Scientist: The target is an Lrp/AsnC family transcriptional regulator from Paracoccaceae, possibly just one domain of it.
Target sequence: MTCIFVQLRCNPGRTYEVADEIYRREIVSELYSTSGDFDLLMKVYLEENVDVGKWISDNIANIPGITRSLTTLTFRAF
Starting binder sequence: SEARKKRQREIVRQKLRQLWTRVNAVEAAADENGEFSEEGRAELEAVIREAAALAKEYPDNKRAQKRINFFMNFVAQKLQ

In silico complex, binder last:
């Protein structure tokens, strides 16, 4: 398993509906509402052989109400 | 069972959507400064209490617990 983090910026007033859809899809380990340039922070575990770019395209990019996403890969925990 | 836990998560989703409708009604009644009436604030507090009660109905469903906690925190931020 690899761990990635995805930050999402949402259309004004749509943060909760985006979060609700993320939960419905059951694709996150953890989901947080955040301050700053983004509205949501997702923690996701993926199988080692998963193409992360394709996974984002298939599972995140098609959720209505997201204006921007930023994916952070992880390599090794200290 | 996992089938039972998945059915529980759908029930929780539907109940949280009903609670969210009440949150939206309070939001729609906010004044020109975005402030809630005393009744509106009490309604949001009631919604939070009902979500907390919902969490107690499903103590062994960790995914449902995370979803309910997200909802409660999201609503609670509106009262700050």
């Amino acid at each position: 398993m690899t761990c990635i983090f995805v930050q999402l910026r949402c259309n004004p007033g749509r943060t909760y509906e985006v979060a609700d859809e993320i939960y419905r899809r059951e694709i996150v380990s953890e989901l947080y509402s955040t301050s700053g340039d983004f509205d949501l922070l997702m923690k996701v575990y993926l199988e080692e052989n998963v193409d992360v770019g394709k996974w984002i395209s298939d599972n995140i990019a098609n959720i209505p109400g997201i204006t921007r996403s930023l994916t952070t890969l992880t390599f090794r925990a200290f | 069972s996992e089938a039972r836990k998945k059915r529980q998560r759908e029930i929780v989703r539907q109940k949280l959507r009903q609670l969210w409708t009440r949150v939206n009604a309070v939001e729609a009644a906010a004044d020109e400064n975005g402030e809630f009436s005393e009744e509106g604030r009490a309604e949001l507090e009631a919604v939070i209490r009902e979500a907390a009660a919902l969490a107690k109905e499903y103590p062994d469903n960790k995914r449902a617990q995370k979803r309910i906690n997200f909802f409660m925190n999201f609503v609670a931020q509106k009262l700050q």
Everything we say here about binding, and every structure behind it, comes from a prediction model and not from a laboratory measurement. The first change is R67K, on the binder's helix 3. Were the binder to carry it, how would it fare against the target relative to the incumbent, which for now is the starting design?

Colleague: Likely far worse, by the prediction, so the starting design stays the incumbent. Its Arg67 forms a salt bridge with the target's Asp20, hydrogen-bonds to that residue's backbone and rests against the target's Tyr23. With Lys67 the model no longer settles on a trustworthy placement. Lysine keeps the positive charge, so charge alone probably isn't what makes arginine work here.

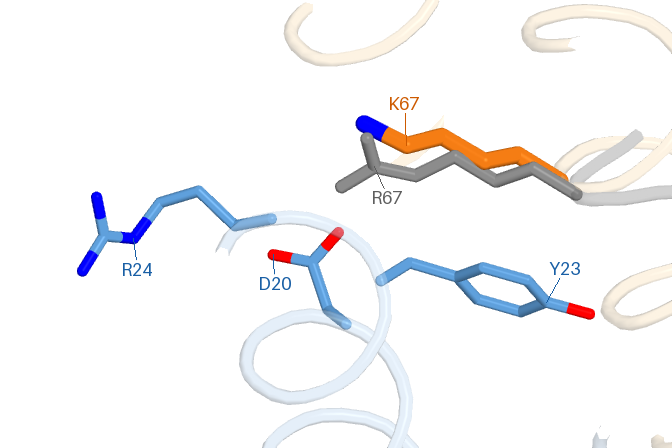
Close-up of R67K, with the old side chain in gray, the new one in orange and the target's Asp20, Tyr23 and Arg24 in blue. Dashes in these pictures mark polar contacts in a single prediction; some don't hold up in repeat predictions, and the text doesn't count them.

Scientist: Next, two changes together on helix 3: K62E and R67M. Does the pair make this a better binder?

Colleague: Yes, a better one, as predicted, and the pair becomes the incumbent. Met67 gives up both polar links to Asp20 but still lies against Tyr23. Position 62 has no steady target contact before or after. Elsewhere, the binder's Arg13 now packs against Tyr23, Arg17 against Asp20, and Arg63 hydrogen-bonds to the backbone of the target's Val28. An uncharged, oily side chain may suit the surface of Tyr23, but with two changes made at once, neither can be given the credit.

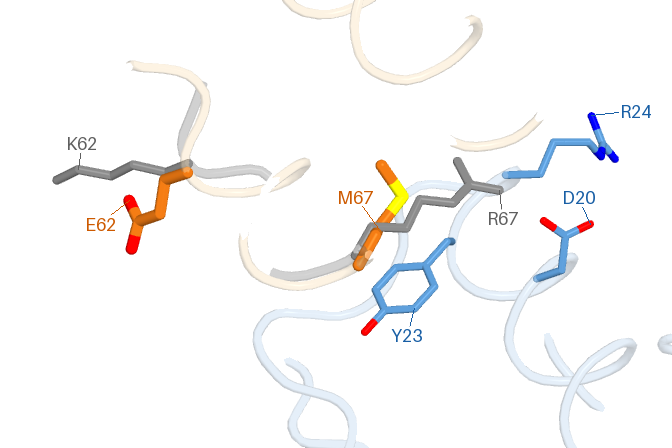
Close-up of R67M and K62E, with the target's Asp20, Tyr23 and Arg24.

Scientist: Statement: F71Y, also on helix 3, would impair recognition of the target. True?

Colleague: True, recognition is predicted to be impaired, and the incumbent stays. What makes this instructive is that Tyr71 seems to gain contacts. Phe71 packs on the target's Tyr16; Tyr71 does too, and adds Tyr23 and a hydrogen bond to the backbone of Asp20. Arg13 also picks up a salt bridge with the target's Glu26. Against that, the binder's Lys66 loses its hydrogen bond to the backbone of Ser29, and Phe70 loses its packing on Tyr16. Perhaps those losses outweigh the gains; a longer contact list isn't automatically a better interface.

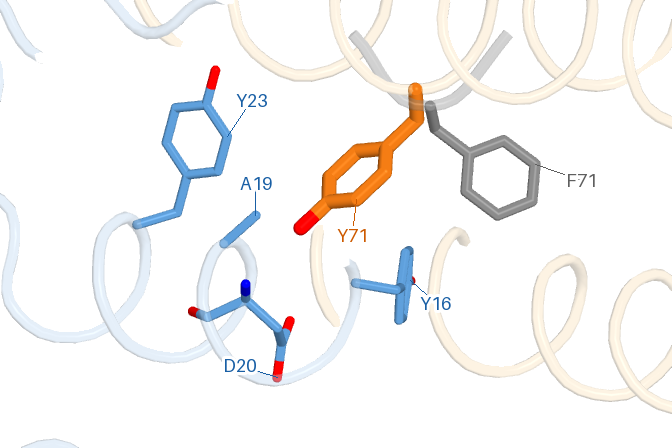
Close-up of F71Y, with the target's Tyr16, Ala19, Asp20 and Tyr23.

Scientist: Now helix 1, with R13W. Does this variant outperform the incumbent at binding?

Colleague: No, it is predicted to underperform, so Arg13 remains. In the incumbent, Arg13 packs on the target's Tyr23 and Arg24. Trp13 leaves Tyr23, keeps Arg24, and makes hydrogen bonds and packing contacts with Asp20. Meanwhile the binder's Arg17 loses its salt bridge and packing with Asp20, and Arg63 loses its hydrogen bond to Val28's backbone, though Lys6 gains a salt bridge with Glu26. One plausible cost is the loss of arginine's positive charge in a neighborhood that holds the acidic Asp20 and Glu26.

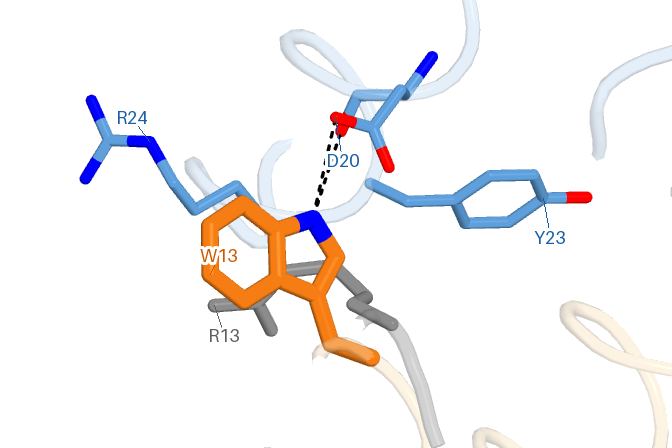
Close-up of R13W, with the target's Asp20, Tyr23 and Arg24.

Scientist: Another pair: R17K on helix 1 and F74R on helix 3. Can this double variant out-bind the incumbent?

Colleague: No, it falls far short in the prediction, and neither change is kept. Arg17 normally packs on Asp20 and forms a salt bridge with it, while Phe74 packs on the target's Thr15 and Tyr16. In the double variant neither new side chain is placed with any confidence. F74R puts a charge where an oily ring had been, which may hurt, whereas R17K preserves the charge. Still, the round can't tell us how much each contributes.

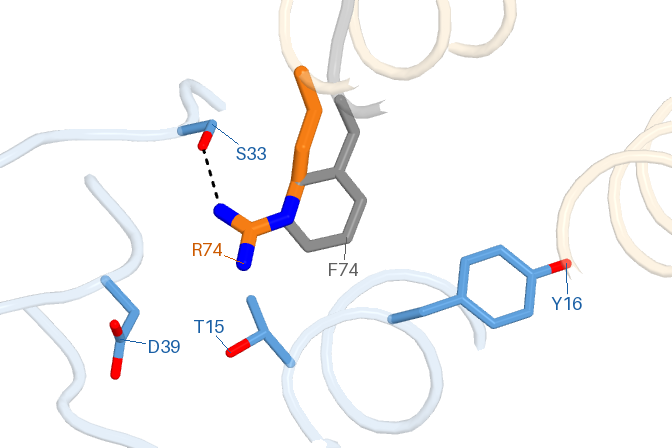
Close-up of F74R, with the target's Thr15, Tyr16, Ser33 and Asp39.

Scientist: Position 74 again, this time F74M alone. Were the binder to carry it, how would it fare relative to the incumbent?

Colleague: Likely better, according to the model, so F74M joins K62E and R67M in the incumbent. Met74 touches the same two target residues as Phe74, Thr15 and Tyr16. The site evidently tolerates losing the aromatic ring when the replacement is still oily. Why methionine should come out ahead, the contacts don't show.

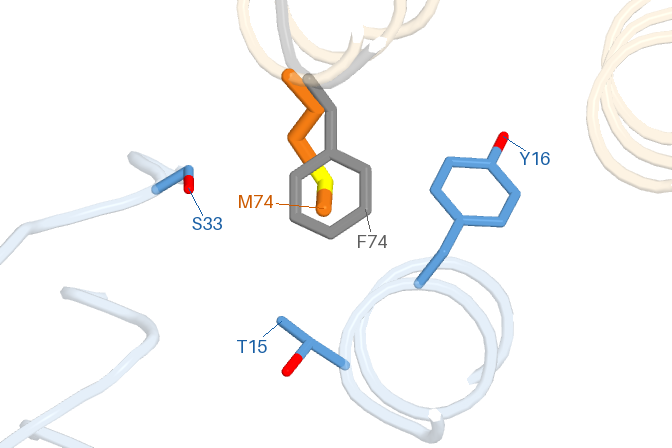
Close-up of F74M, with the target's Thr15, Tyr16 and Ser33.

Scientist: Back to helix 1 for W20Q. Does it make this binder a better binder?

Colleague: No, a far worse one, by the prediction, and Trp20 stays. Both Trp20 and Gln20 pack on the target's Tyr16, so the partner doesn't change; the side chain does. Glutamine is smaller, polar and not aromatic, and probably offers Tyr16 a much poorer surface to rest on.

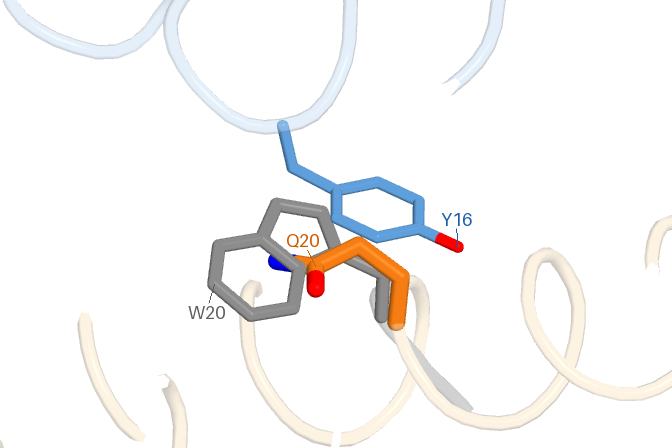
Close-up of W20Q, with the target's Tyr16.

Scientist: Statement: R13Q would impair recognition of the target. True?

Colleague: True, recognition is predicted to be impaired, and the incumbent keeps Arg13. Gln13 behaves much like the tryptophan tried there: it hydrogen-bonds with Asp20, packs on Asp20 and Arg24, and drops Tyr23. Tryptophan and glutamine differ greatly in size, but both lack arginine's positive charge, which fits the idea that the charge matters here.

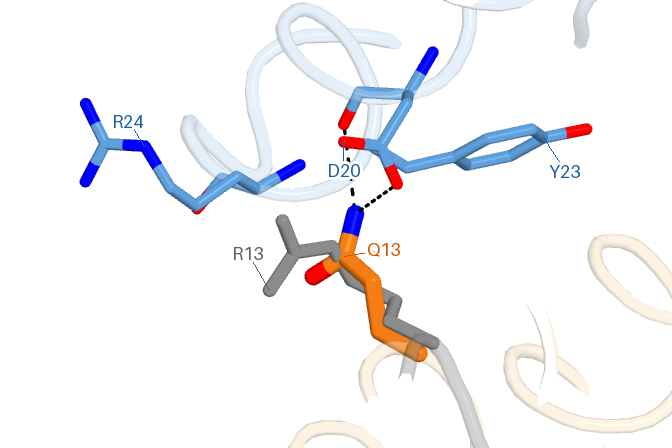
Close-up of R13Q, with the target's Asp20, Tyr23 and Arg24.

Scientist: Near the start of helix 1 there is K5L. Does this variant outperform the incumbent at binding?

Colleague: No, the two are predicted to perform about alike, so the incumbent is unchanged. Neither Lys5 nor Leu5 has a steady contact with the target. Swapping a charged side chain for an oily one probably matters little where there is nothing to touch.

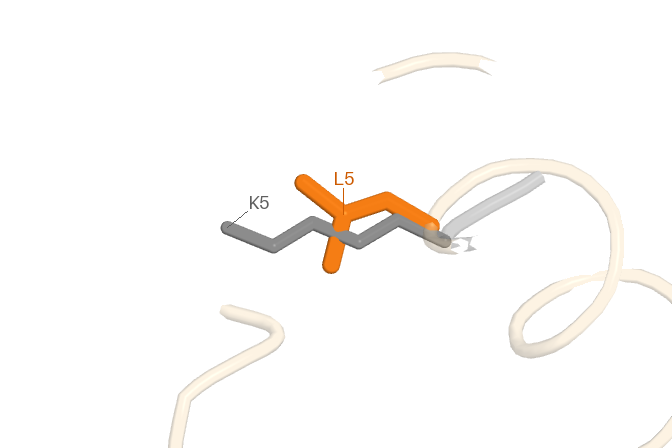
Close-up of K5L, with no target residue near enough to be drawn.

Scientist: On helix 3, K66M. Can it out-bind the incumbent?

Colleague: No, it roughly ties in the prediction, and Lys66 stays. Lys66 hydrogen-bonds to the backbone of the target's Ser29. Met66 can't do that, and only grazes Tyr23, Ser29, Glu30 and Leu31. Since the outcome hardly moves, that hydrogen bond is perhaps worth little, or the light new contacts make up for it.

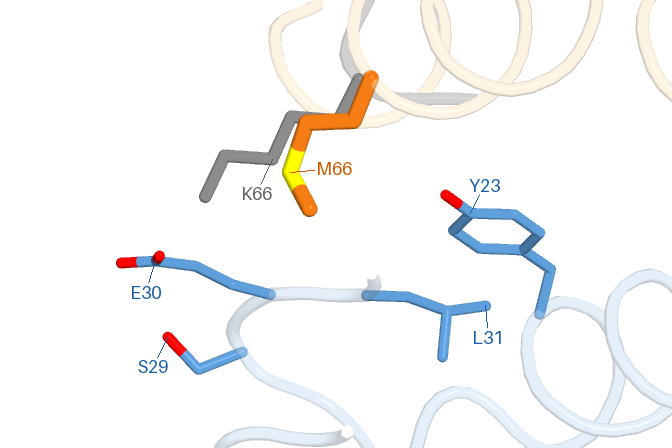
Close-up of K66M, with the target's Tyr23, Ser29, Glu30 and Leu31.

Scientist: Two changes again: L16F on helix 1 and F70V on helix 3. Were the binder to carry both, how would it fare relative to the incumbent?

Colleague: Likely far worse, on the model's evidence, so both are dropped. Phe70 is the binder's most connected residue, packing on the target's Tyr16, Ala19, Tyr23, Leu31, Tyr32, Ser33 and Leu40. Leu16 merely brushes Tyr16. Neither replacement gets a dependable placement. Valine is much smaller than phenylalanine and may leave that broad contact underfilled, but L16F could be to blame as well.

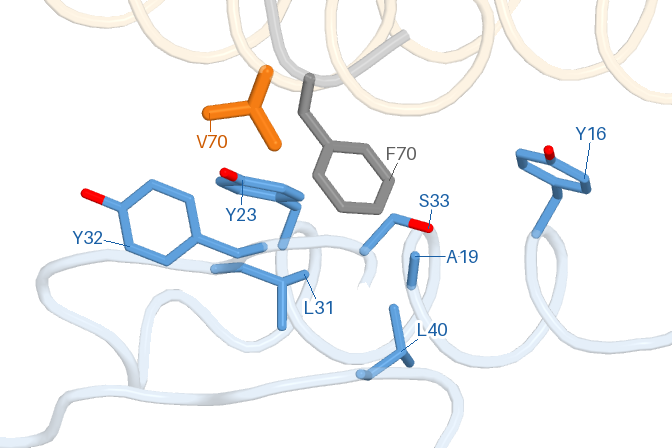
Close-up of F70V, with the target's Tyr16, Ala19, Tyr23, Leu31, Tyr32, Ser33 and Leu40.

Scientist: Then position 16 by itself: L16I. Does it make this a better binder?

Colleague: No, a far worse one, as predicted, and Leu16 stays. Oddly, Ile16 packs more firmly on Tyr16 than Leu16 does, while Arg13 loses its packing on Tyr23. Leucine and isoleucine match in size and oiliness and differ only in shape, so shape may matter here. The contacts alone don't account for so large a drop.

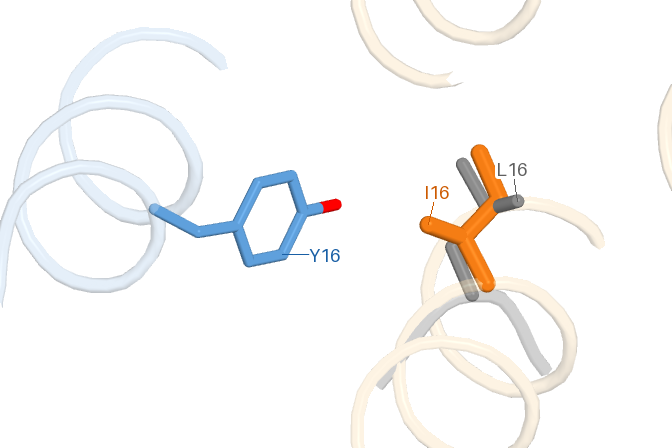
Close-up of L16I, with the target's Tyr16.

Scientist: Statement: R63M, on helix 3, would impair recognition of the target. True?

Colleague: Not true; recognition is predicted to improve, and R63M enters the incumbent. By this stage Arg63 only skims the target's Glu26 and Val28. Met63 packs on Tyr23 instead. Trading a loosely engaged charge for an oily contact with an aromatic ring is a likely reason for the gain.

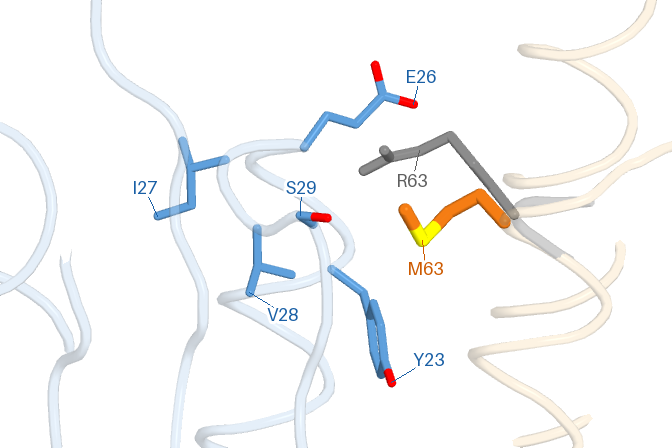
Close-up of R63M, with the target's Tyr23, Glu26, Ile27, Val28 and Ser29.

Scientist: At the beginning of helix 1, A3P. Does this variant outperform the incumbent at binding?

Colleague: No, they are predicted to perform about alike, and Ala3 is retained. Neither residue has a steady target contact. Proline can disrupt a helix, but so close to the chain's start it probably has little to disturb.

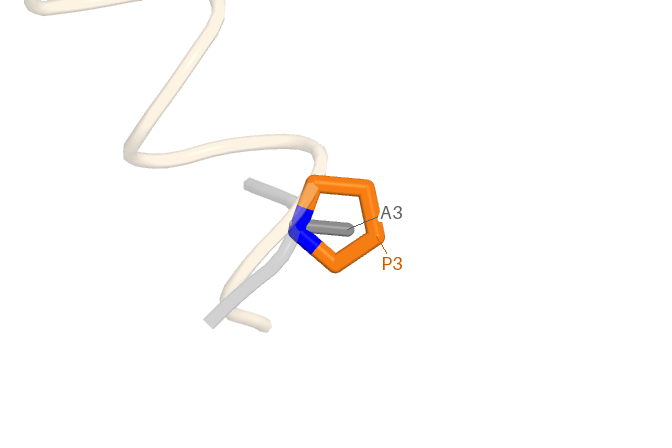
Close-up of A3P, with no target residue near enough to be drawn.

Scientist: W20Q once more, now that the incumbent carries R63M. Can it out-bind the incumbent this time?

Colleague: No, it again falls far short in the prediction, and Trp20 stays. Gln20 still packs on Tyr16, but Phe70 loses its own packing there. Arg13 gains a salt bridge with Asp20, though it also sits near the like-charged Arg24. As before, the loss of a large aromatic surface against Tyr16 is the likeliest cause.

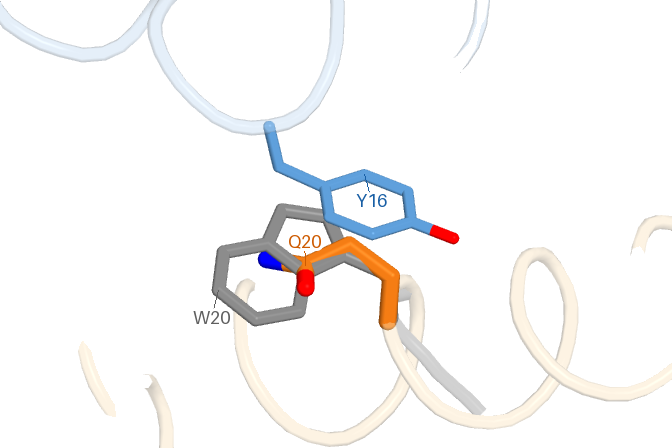
Close-up of W20Q in the later incumbent, with the target's Tyr16.

Scientist: And R13E on helix 1? Were the binder to carry it, how would it fare relative to the incumbent?

Colleague: Likely far worse, the model suggests, so Arg13 stays. Its packing on Tyr23 and Arg24 gives way to a Glu13 the model can't place reliably. This change reverses the charge instead of merely removing it, and repulsion from Asp20 and Glu26 may be the reason.

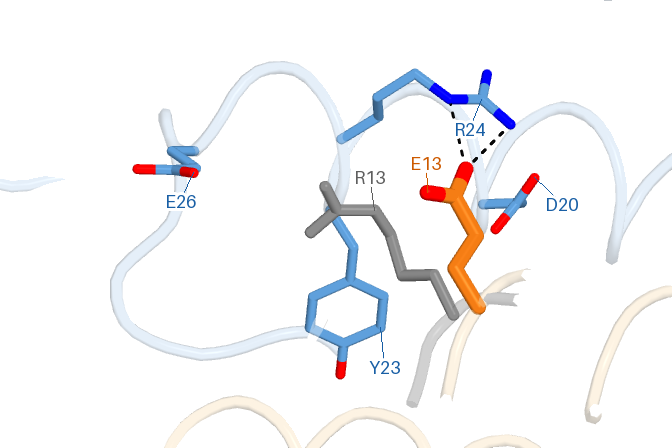
Close-up of R13E, with the target's Asp20, Tyr23, Arg24 and Glu26.

Scientist: So which design stands as the overall best?

Colleague: The one carrying K62E, R67M, F74M and R63M, which is predicted to bind far better than the starting design.
Final binder sequence: SEARKKRQREIVRQKLRQLWTRVNAVEAAADENGEFSEEGRAELEAVIREAAALAKEYPDNEMAQKMINFFMNMVAQKLQ

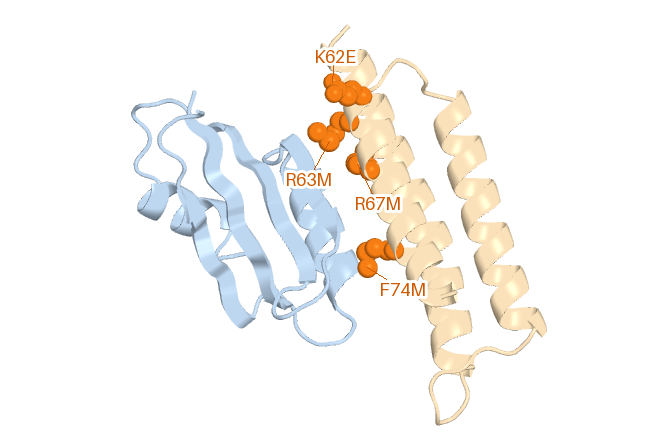
The whole final complex, with the target in pale blue, the binder in pale orange and the side chains that differ from the start as orange spheres.

Scientist: What does this target want from a binder, then?

Colleague: The predictions favor an oily, partly aromatic face on the binder, set against the target's Tyr16 and Tyr23, with positive charges near Asp20 and Glu26.

On helix 1, they favor a large aromatic at 20 against Tyr16; glutamine fails there twice. They favor arginine at 13, where tryptophan, glutamine and glutamate all lose, and leucine at 16, where even isoleucine costs a lot. Arg17 pairs with Asp20, but its only test is tangled up with F74R.

On helix 3, methionine at 63 is favored against Tyr23, and methionine at 74 against Thr15 and Tyr16. Methionine at 67 comes with K62E, so its own share is uncertain, though lysine there does badly. Phe71 is preferred to tyrosine. Phe70 looks central from its contacts, but its only test includes L16F. Position 66 accepts lysine or methionine.

What to avoid, then, is a negative charge at 13, a small polar residue at 20, and judging a change by its number of contacts. Changes at positions 3 and 5, away from the target, are expected to do little.